# Nanobody mutations against a FeoC domain-containing protein

The target is the transcriptional regulator HTH-type FeoC domain-containing protein from Rhodospirillaceae bacterium.

Target sequence: MTLLGLKTYLSQRNRASVAEIATHFDASPAVVRDLVGHWQTRHRIRAVGGKSACGGCGSSCRDGAEDEVYEWVQS

Starting nanobody, numbered sequentially along the chain: QVQLQESGGGLVQAGGSLRLSCAASGSISSADFLGWYRQAPGKQRELVAVISGERTSYADSVKGRFTISRDNAKNTVYLQMDSLRPEDTAVYYCNALRELPGDTEYWGQGTQVTVSS

The two are predicted to dock like this:
Amino acid sequence: MTLLGLKTYLSQRNRASVAEIATHFDASPAVVRDLVGHWQTRHRIRAVGGKSACGGCGSSCRDGAEDEVYEWVQS
Amino acid sequence: QVQLQESGGGLVQAGGSLRLSCAASGSISSADFLGWYRQAPGKQRELVAVISGERTSYADSVKGRFTISRDNAKNTVYLQMDSLRPEDTAVYYCNALRELPGDTEYWGQGTQVTVSS
């Protein structure tokens, strides 16, 4: 699993859970979260269902996802 | 254009230490992602450590034993490997990723690390 591989995967899918990413790359969820963090610091990945992910979506932001979901910040 | 050259590999006894160096022949900025990967014979290349800005990350198998660092003045990234184990035996590769203007990924030629029991 590489940082570029993670970018490519999420930019094509737009969103994926930690479990989906871990399965795709055959990597531990801990490693997945760490690499997501490197892109989050650059504002290239953001959490879905976090406080700022609710812009314009309304009630879907209230669903408690049991698995962390991340999305690629387009542009 | 960036070219990466690893050094510092070799043979070491279990419990020993090595420091790997990766010298870059082009400019490396703090915006680049820098990392170390390793590949044992017959296995896929795996992440060892990544540094970007002040953030570092490690594979679970090396956490607490390995430390990634960078020296911008020397244009060099390091991997300090302590408490080495035979399962750390692999070719270690330096990696750099530059996102802008397009995704450009650079790899070194690799340096062999062999840990004897």

All structures, and every verdict on whether a mutation helps, harms or preserves binding, are computed rather than measured.

## A31F and G53D

Together, A31F in CDR1 and G53D in CDR2 are predicted to leave affinity about unchanged. Ala31's backbone hydrogen bond to target Arg42 disappears, while binder Asp53 and Asp32 form salt bridges with that arginine. Binder Arg55 also loses its hydrogen bond to the backbone of target Gly37, so gains and losses may cancel. The starting design remains the running best.

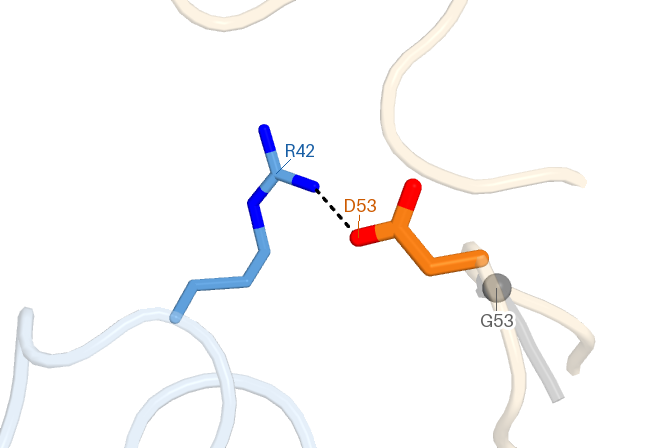
G53D beside target Arg42, with the old side chain in gray, the new one in orange and the target in blue. In every panel, a dashed line is a polar contact in that particular model; the text goes by what most predictions agree on, which may be fewer bonds.

## F33L and I51R

The mutant with F33L in CDR1 and I51R in CDR2 performs about like the running best in silico and is set aside. Phe33 rests against target Leu3, His38, Trp39 and Arg42, whereas the smaller leucine reaches only Leu3 and Arg42. Either residue at binder position 51 just grazes target His38. New salt bridges, from binder Glu99 to target Arg42 and binder Asp103 to target Arg44, may offset the lost packing.

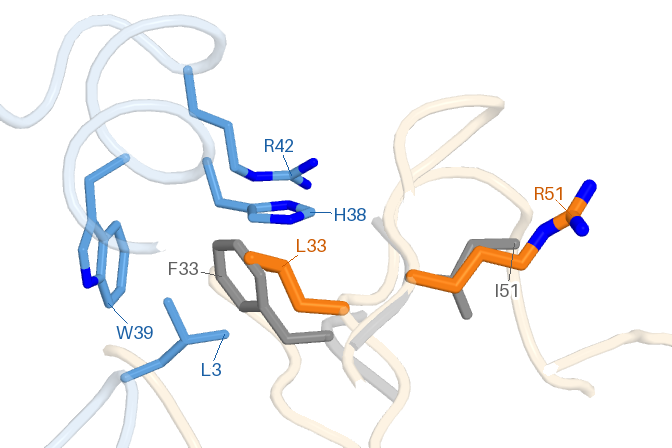
F33L and I51R with target Leu3, His38, Trp39 and Arg42.

## A31F and G102R

Pairing A31F with G102R in CDR3 is predicted to stabilize the complex, and this mutant becomes the running best. Neither new side chain touches the target steadily. Binder Asp32 and Glu99 gain salt bridges to target Arg42, while binder Arg55 loses hydrogen bonds to target Gly37 and Thr41. The benefit may be indirect and cannot be assigned to either mutation.

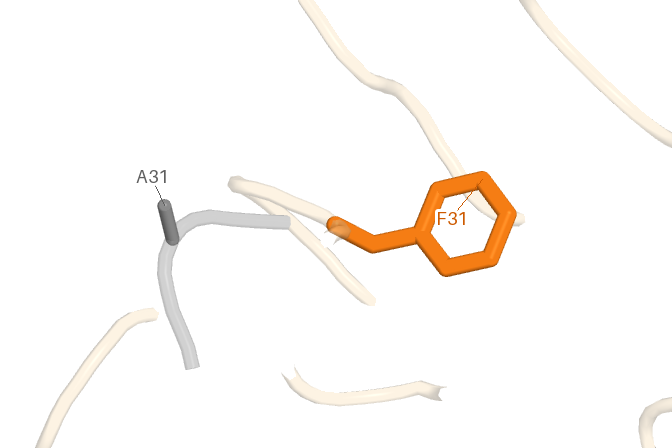
A31F, with the old binder laid onto the new pose and no target residue near enough to draw.

## S52I and S57T

The CDR2 mutations S52I and S57T are expected to reduce affinity sharply. Both serines hydrogen-bond to target His38. Ile52 can only lean against the histidine, and Thr57 bonds to target Asp34 instead. Binder Phe33 also loses contact with target Trp39 and Arg42. Depriving the histidine of its polar partners is a plausible cause.

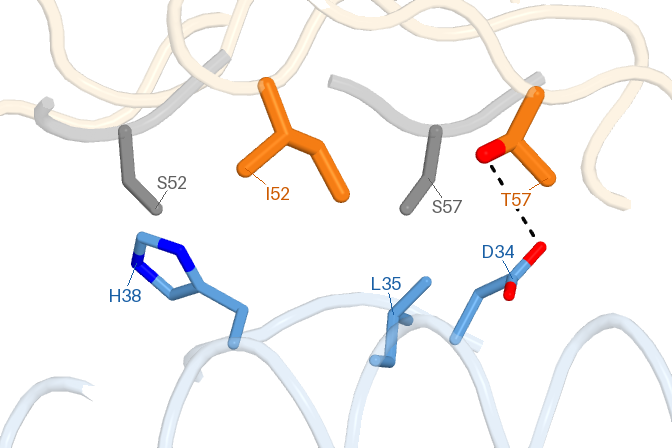
S52I and S57T with target Asp34, Leu35 and His38.

## S52F and R55S

With S52F and R55S, both in CDR2, the nanobody underperforms in silico. Phe52 trades the hydrogen bond to target His38 for packing against target Thr41 and Arg42. The short Ser55 loses the arginine's contact with target Gly37 and His38. Either change could loosen the loop's hold on this helix.

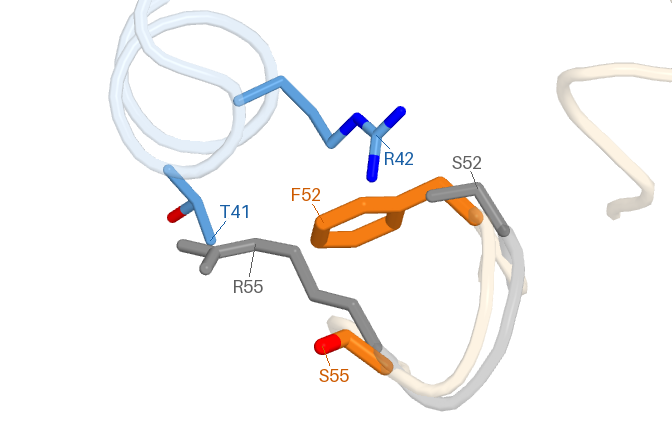
S52F and R55S near target Thr41 and Arg42, with the old binder laid onto the new pose.

## S52E and T104Y

Combining S52E with T104Y in CDR3 is predicted to destabilize the complex. Glu52 gives up the hydrogen bond to target His38 for a salt bridge with target Arg42. Binder position 104 has no lasting contact before or after, which points to the exchange at 52 without proving it responsible.

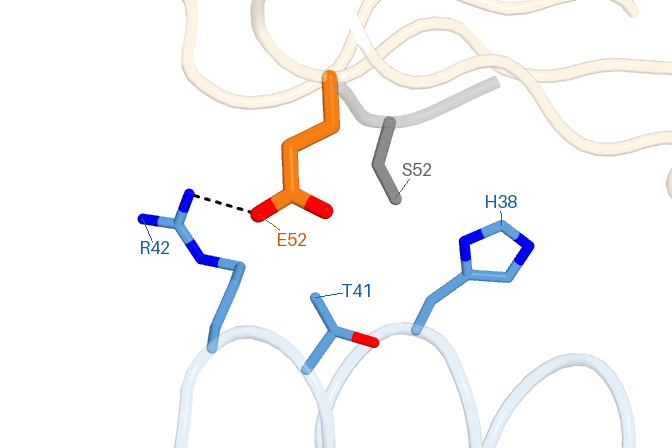
S52E with target His38, Thr41 and Arg42.

## S52Y and E99Y

The S52Y and E99Y mutant underperforms by a wide margin in silico. In the running best, Ser52 bonds to target His38, and Glu99 in CDR3 lies against target Trp39 while pairing with target Lys7, Arg42 and Arg44. Tyrosine cannot supply that negative charge. The mutant cannot be placed reliably on the target, however, so its contacts are unknown.

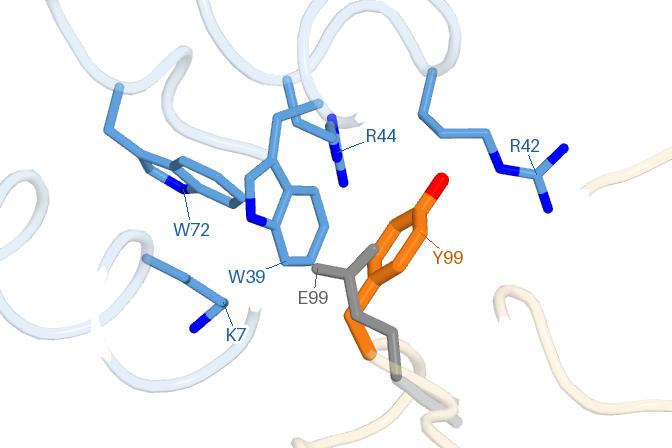
E99Y with target Lys7, Trp39, Arg42, Arg44 and Trp72.

## D32E

Little change in affinity is expected from D32E in CDR1, and it is not kept. The longer acid still touches target Arg42, but neither it nor binder Glu99 now forms a salt bridge there. A new hydrogen bond from binder Tyr37 to the backbone of target Met1 may compensate.

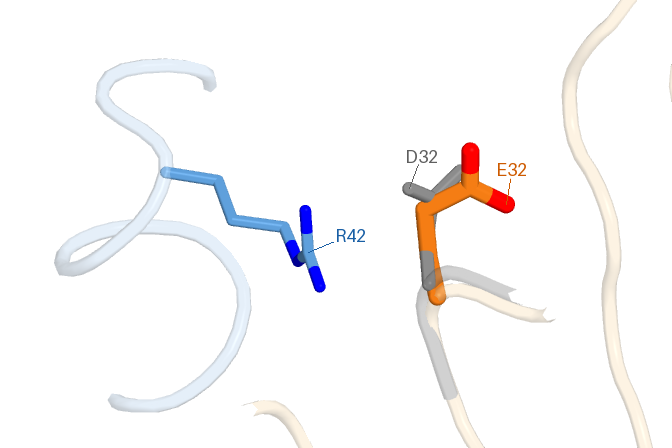
D32E beside target Arg42.

## S52D

On its own, S52D is expected to reduce affinity. Like glutamate, aspartate leaves target His38 for a salt bridge with target Arg42. Meanwhile, binder Glu99 loses its bridge to that arginine, and binder Lys63 its bridge to target Asp34. A small hydroxyl beside the histidine seems worth more than another charge.

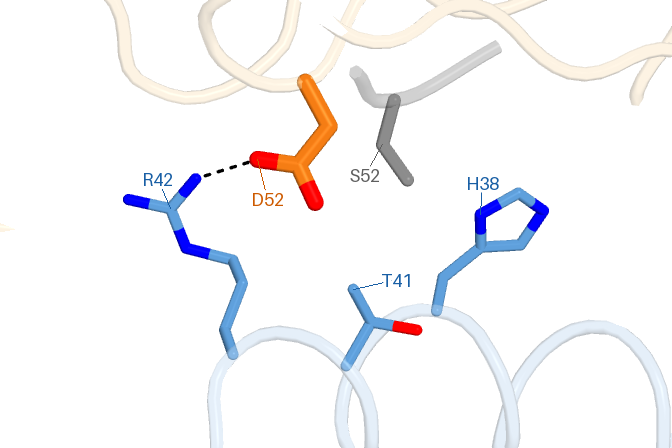
S52D with target His38, Thr41 and Arg42.

## F33L

F33L alone is predicted to destabilize the complex severely. Leucine keeps contact with target Leu3, Trp39 and Arg42 but not with target His38, which also loses its hydrogen bond to binder Ser52. The same mutation is tolerated alongside I51R in the starting design, so its cost appears to depend on the surrounding sequence and perhaps on whether that bond survives.

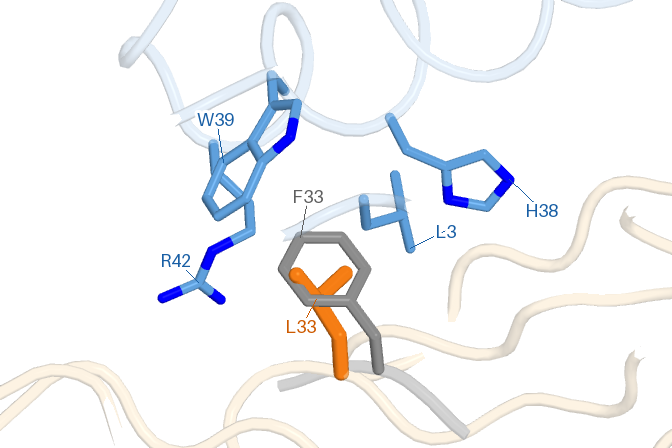
F33L with target Leu3, His38, Trp39 and Arg42.

## L97F

L97F in CDR3 outperforms the running best in silico and is carried forward. Leucine contacts target Leu3, Leu4 and Trp39, and phenylalanine retains Leu4 and Trp39. The larger aromatic side chain may fit this hydrophobic patch more snugly here, though no new contact explains the gain.

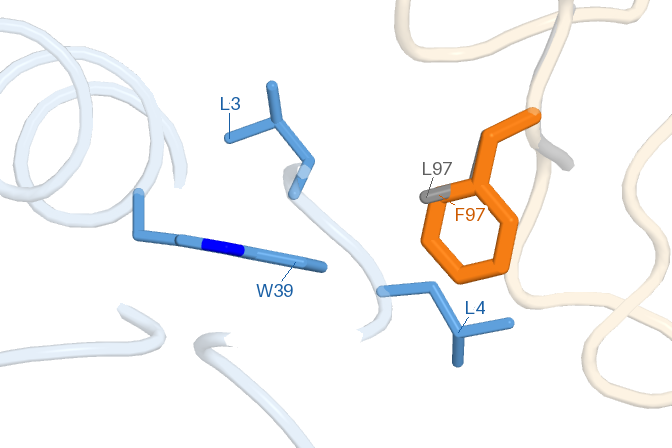
L97F with target Leu3, Leu4 and Trp39.

## R55S

R55S by itself is expected to reduce affinity greatly. Arginine lies along target Gly37 and His38, while serine scarcely reaches the histidine. Binder Ser52 loses its bond to target His38, and binder Ser57 its packing against target Asp34. A long side chain probably covers the helix surface left open by glycine and steadies the rest of CDR2.

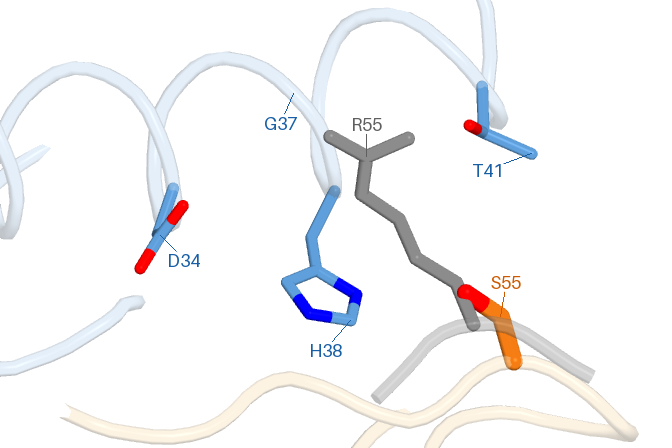
R55S with target Asp34, Gly37, His38 and Thr41.

## F33W and R55Q

The combination of F33W and R55Q underperforms heavily in silico. Trp33 touches the same target residues as phenylalanine, but Gln55 leaves target Gly37 and His38 and only brushes target Thr41. Binder Ser52 again loses its hydrogen bond. The resemblance to R55S implicates position 55, although the bulkier tryptophan may contribute.

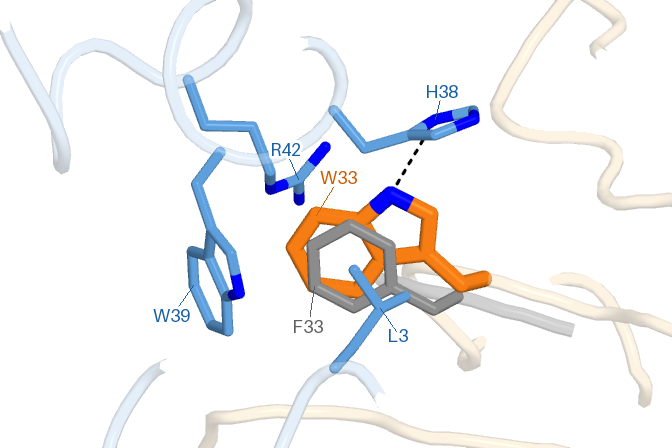
F33W with target Leu3, His38, Trp39 and Arg42.

## R55F

R55F is predicted to destabilize the complex, though less than R55S. The ring preserves packing against target Gly37 and His38 and adds target Thr41. Bulk thus seems to replace part of what arginine offers. The remainder may be charge or flexibility, which the contacts do not resolve.

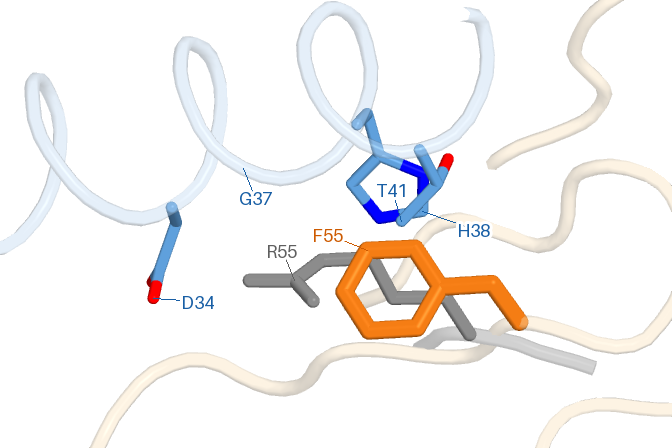
R55F with target Asp34, Gly37, His38 and Thr41.

## F33G and Y58Q

F33G in CDR1 with Y58Q in CDR2 is expected to enhance affinity, and both join the running best. Glycine gives up all of the ring's target contacts, and binder position 58 still only skims target Asp34. Elsewhere, the backbone of binder Asp32 hydrogen-bonds to target Arg42, binder Gln44 bonds to target Asp26, and binder Val50 meets target Leu3. Removing the ring may let the nanobody settle differently, but neither mutation is tested alone.

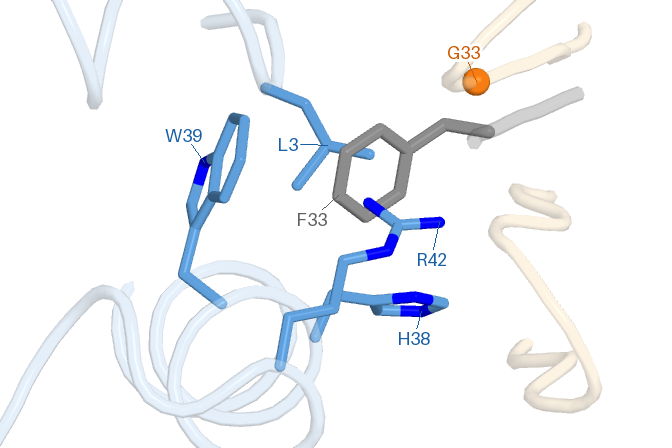
F33G with target Leu3, His38, Trp39 and Arg42.

## D103I

In CDR3, D103I is predicted to destabilize the complex strongly. Aspartate touches target Leu4 and forms a salt bridge with target Lys7, whereas isoleucine keeps only the leucine contact. Hydrogen bonds to target Asp26, Asp34 and His38 also vanish despite some new contacts elsewhere, suggesting that the charge pair helps position the whole nanobody.

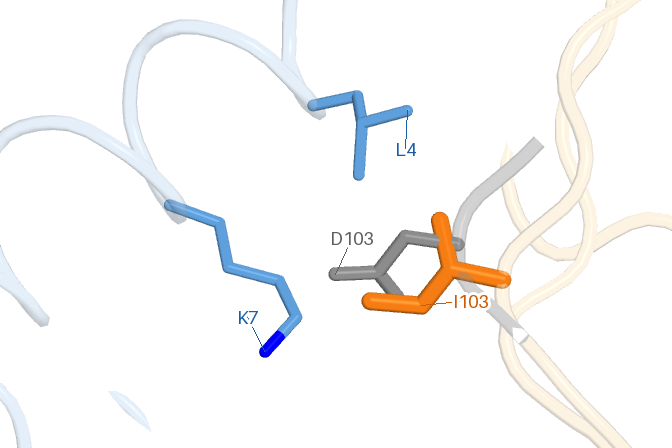
D103I with target Leu4 and Lys7.

## F31L and F97L

The F31L and F97L mutant roughly matches the running best in silico and is not adopted. Binder position 31 still has no steady contact. Leu97 keeps target Leu4 and Trp39 but loses target Leu3, which Phe97 touches in the running best. In this setting, either hydrophobic side chain appears adequate.

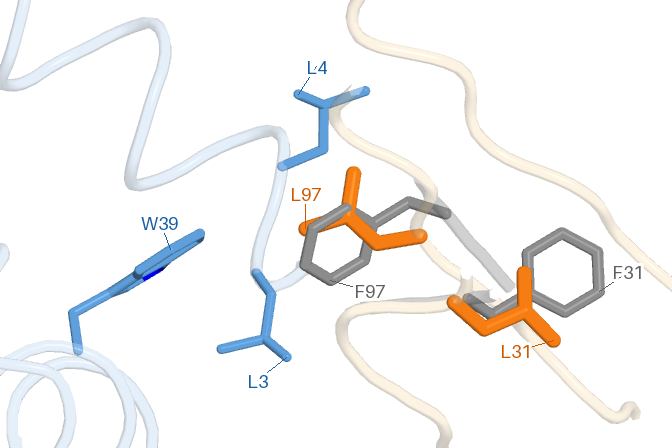
F31L and F97L, shown with target Leu3, Leu4 and Trp39.

## A31F, F33G, Y58Q, L97F and G102R

The best design overall carries these five mutations. It far outperforms the starting nanobody in silico, and its interface is predicted with confidence.

Final sequence: QVQLQESGGGLVQAGGSLRLSCAASGSISSFDGLGWYRQAPGKQRELVAVISGERTSQADSVKGRFTISRDNAKNTVYLQMDSLRPEDTAVYYCNAFRELPRDTEYWGQGTQVTVSS

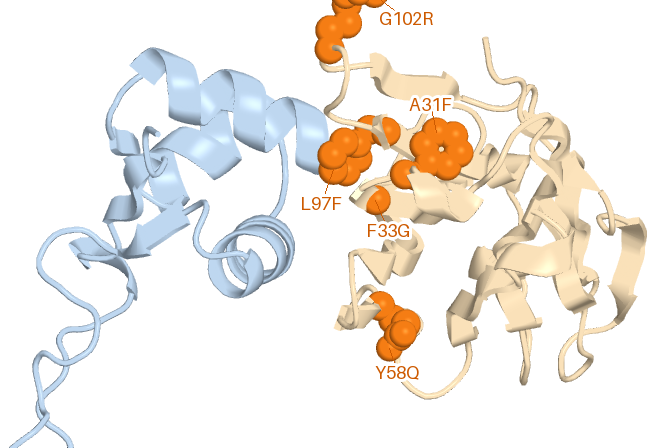
The final complex, with the target in pale blue, the binder in pale orange and side chains that differ from the start as orange spheres.

The predictions favor a CDR2 that holds the helix around target His38, with small hydroxyl side chains at binder positions 52 and 57 and arginine at 55. In CDR3 they favor a hydrophobic residue at 97 against target Leu3, Leu4 and Trp39, together with acids at 99 and 103 facing target Lys7 and, for Glu99, target Arg44. Binder Tyr37, Leu47, Val50, Glu105 and Trp107 complete the modelled packing, though none is varied.

Binder position 33 depends on context: glycine does well alongside Y58Q, while leucine alone does poorly. The predictions argue against bulky or acidic residues at binder position 52, even when they add a salt bridge, against replacing binder Arg55, especially with a shorter polar residue, and against removing the CDR3 acids that pair with the target's basic residues.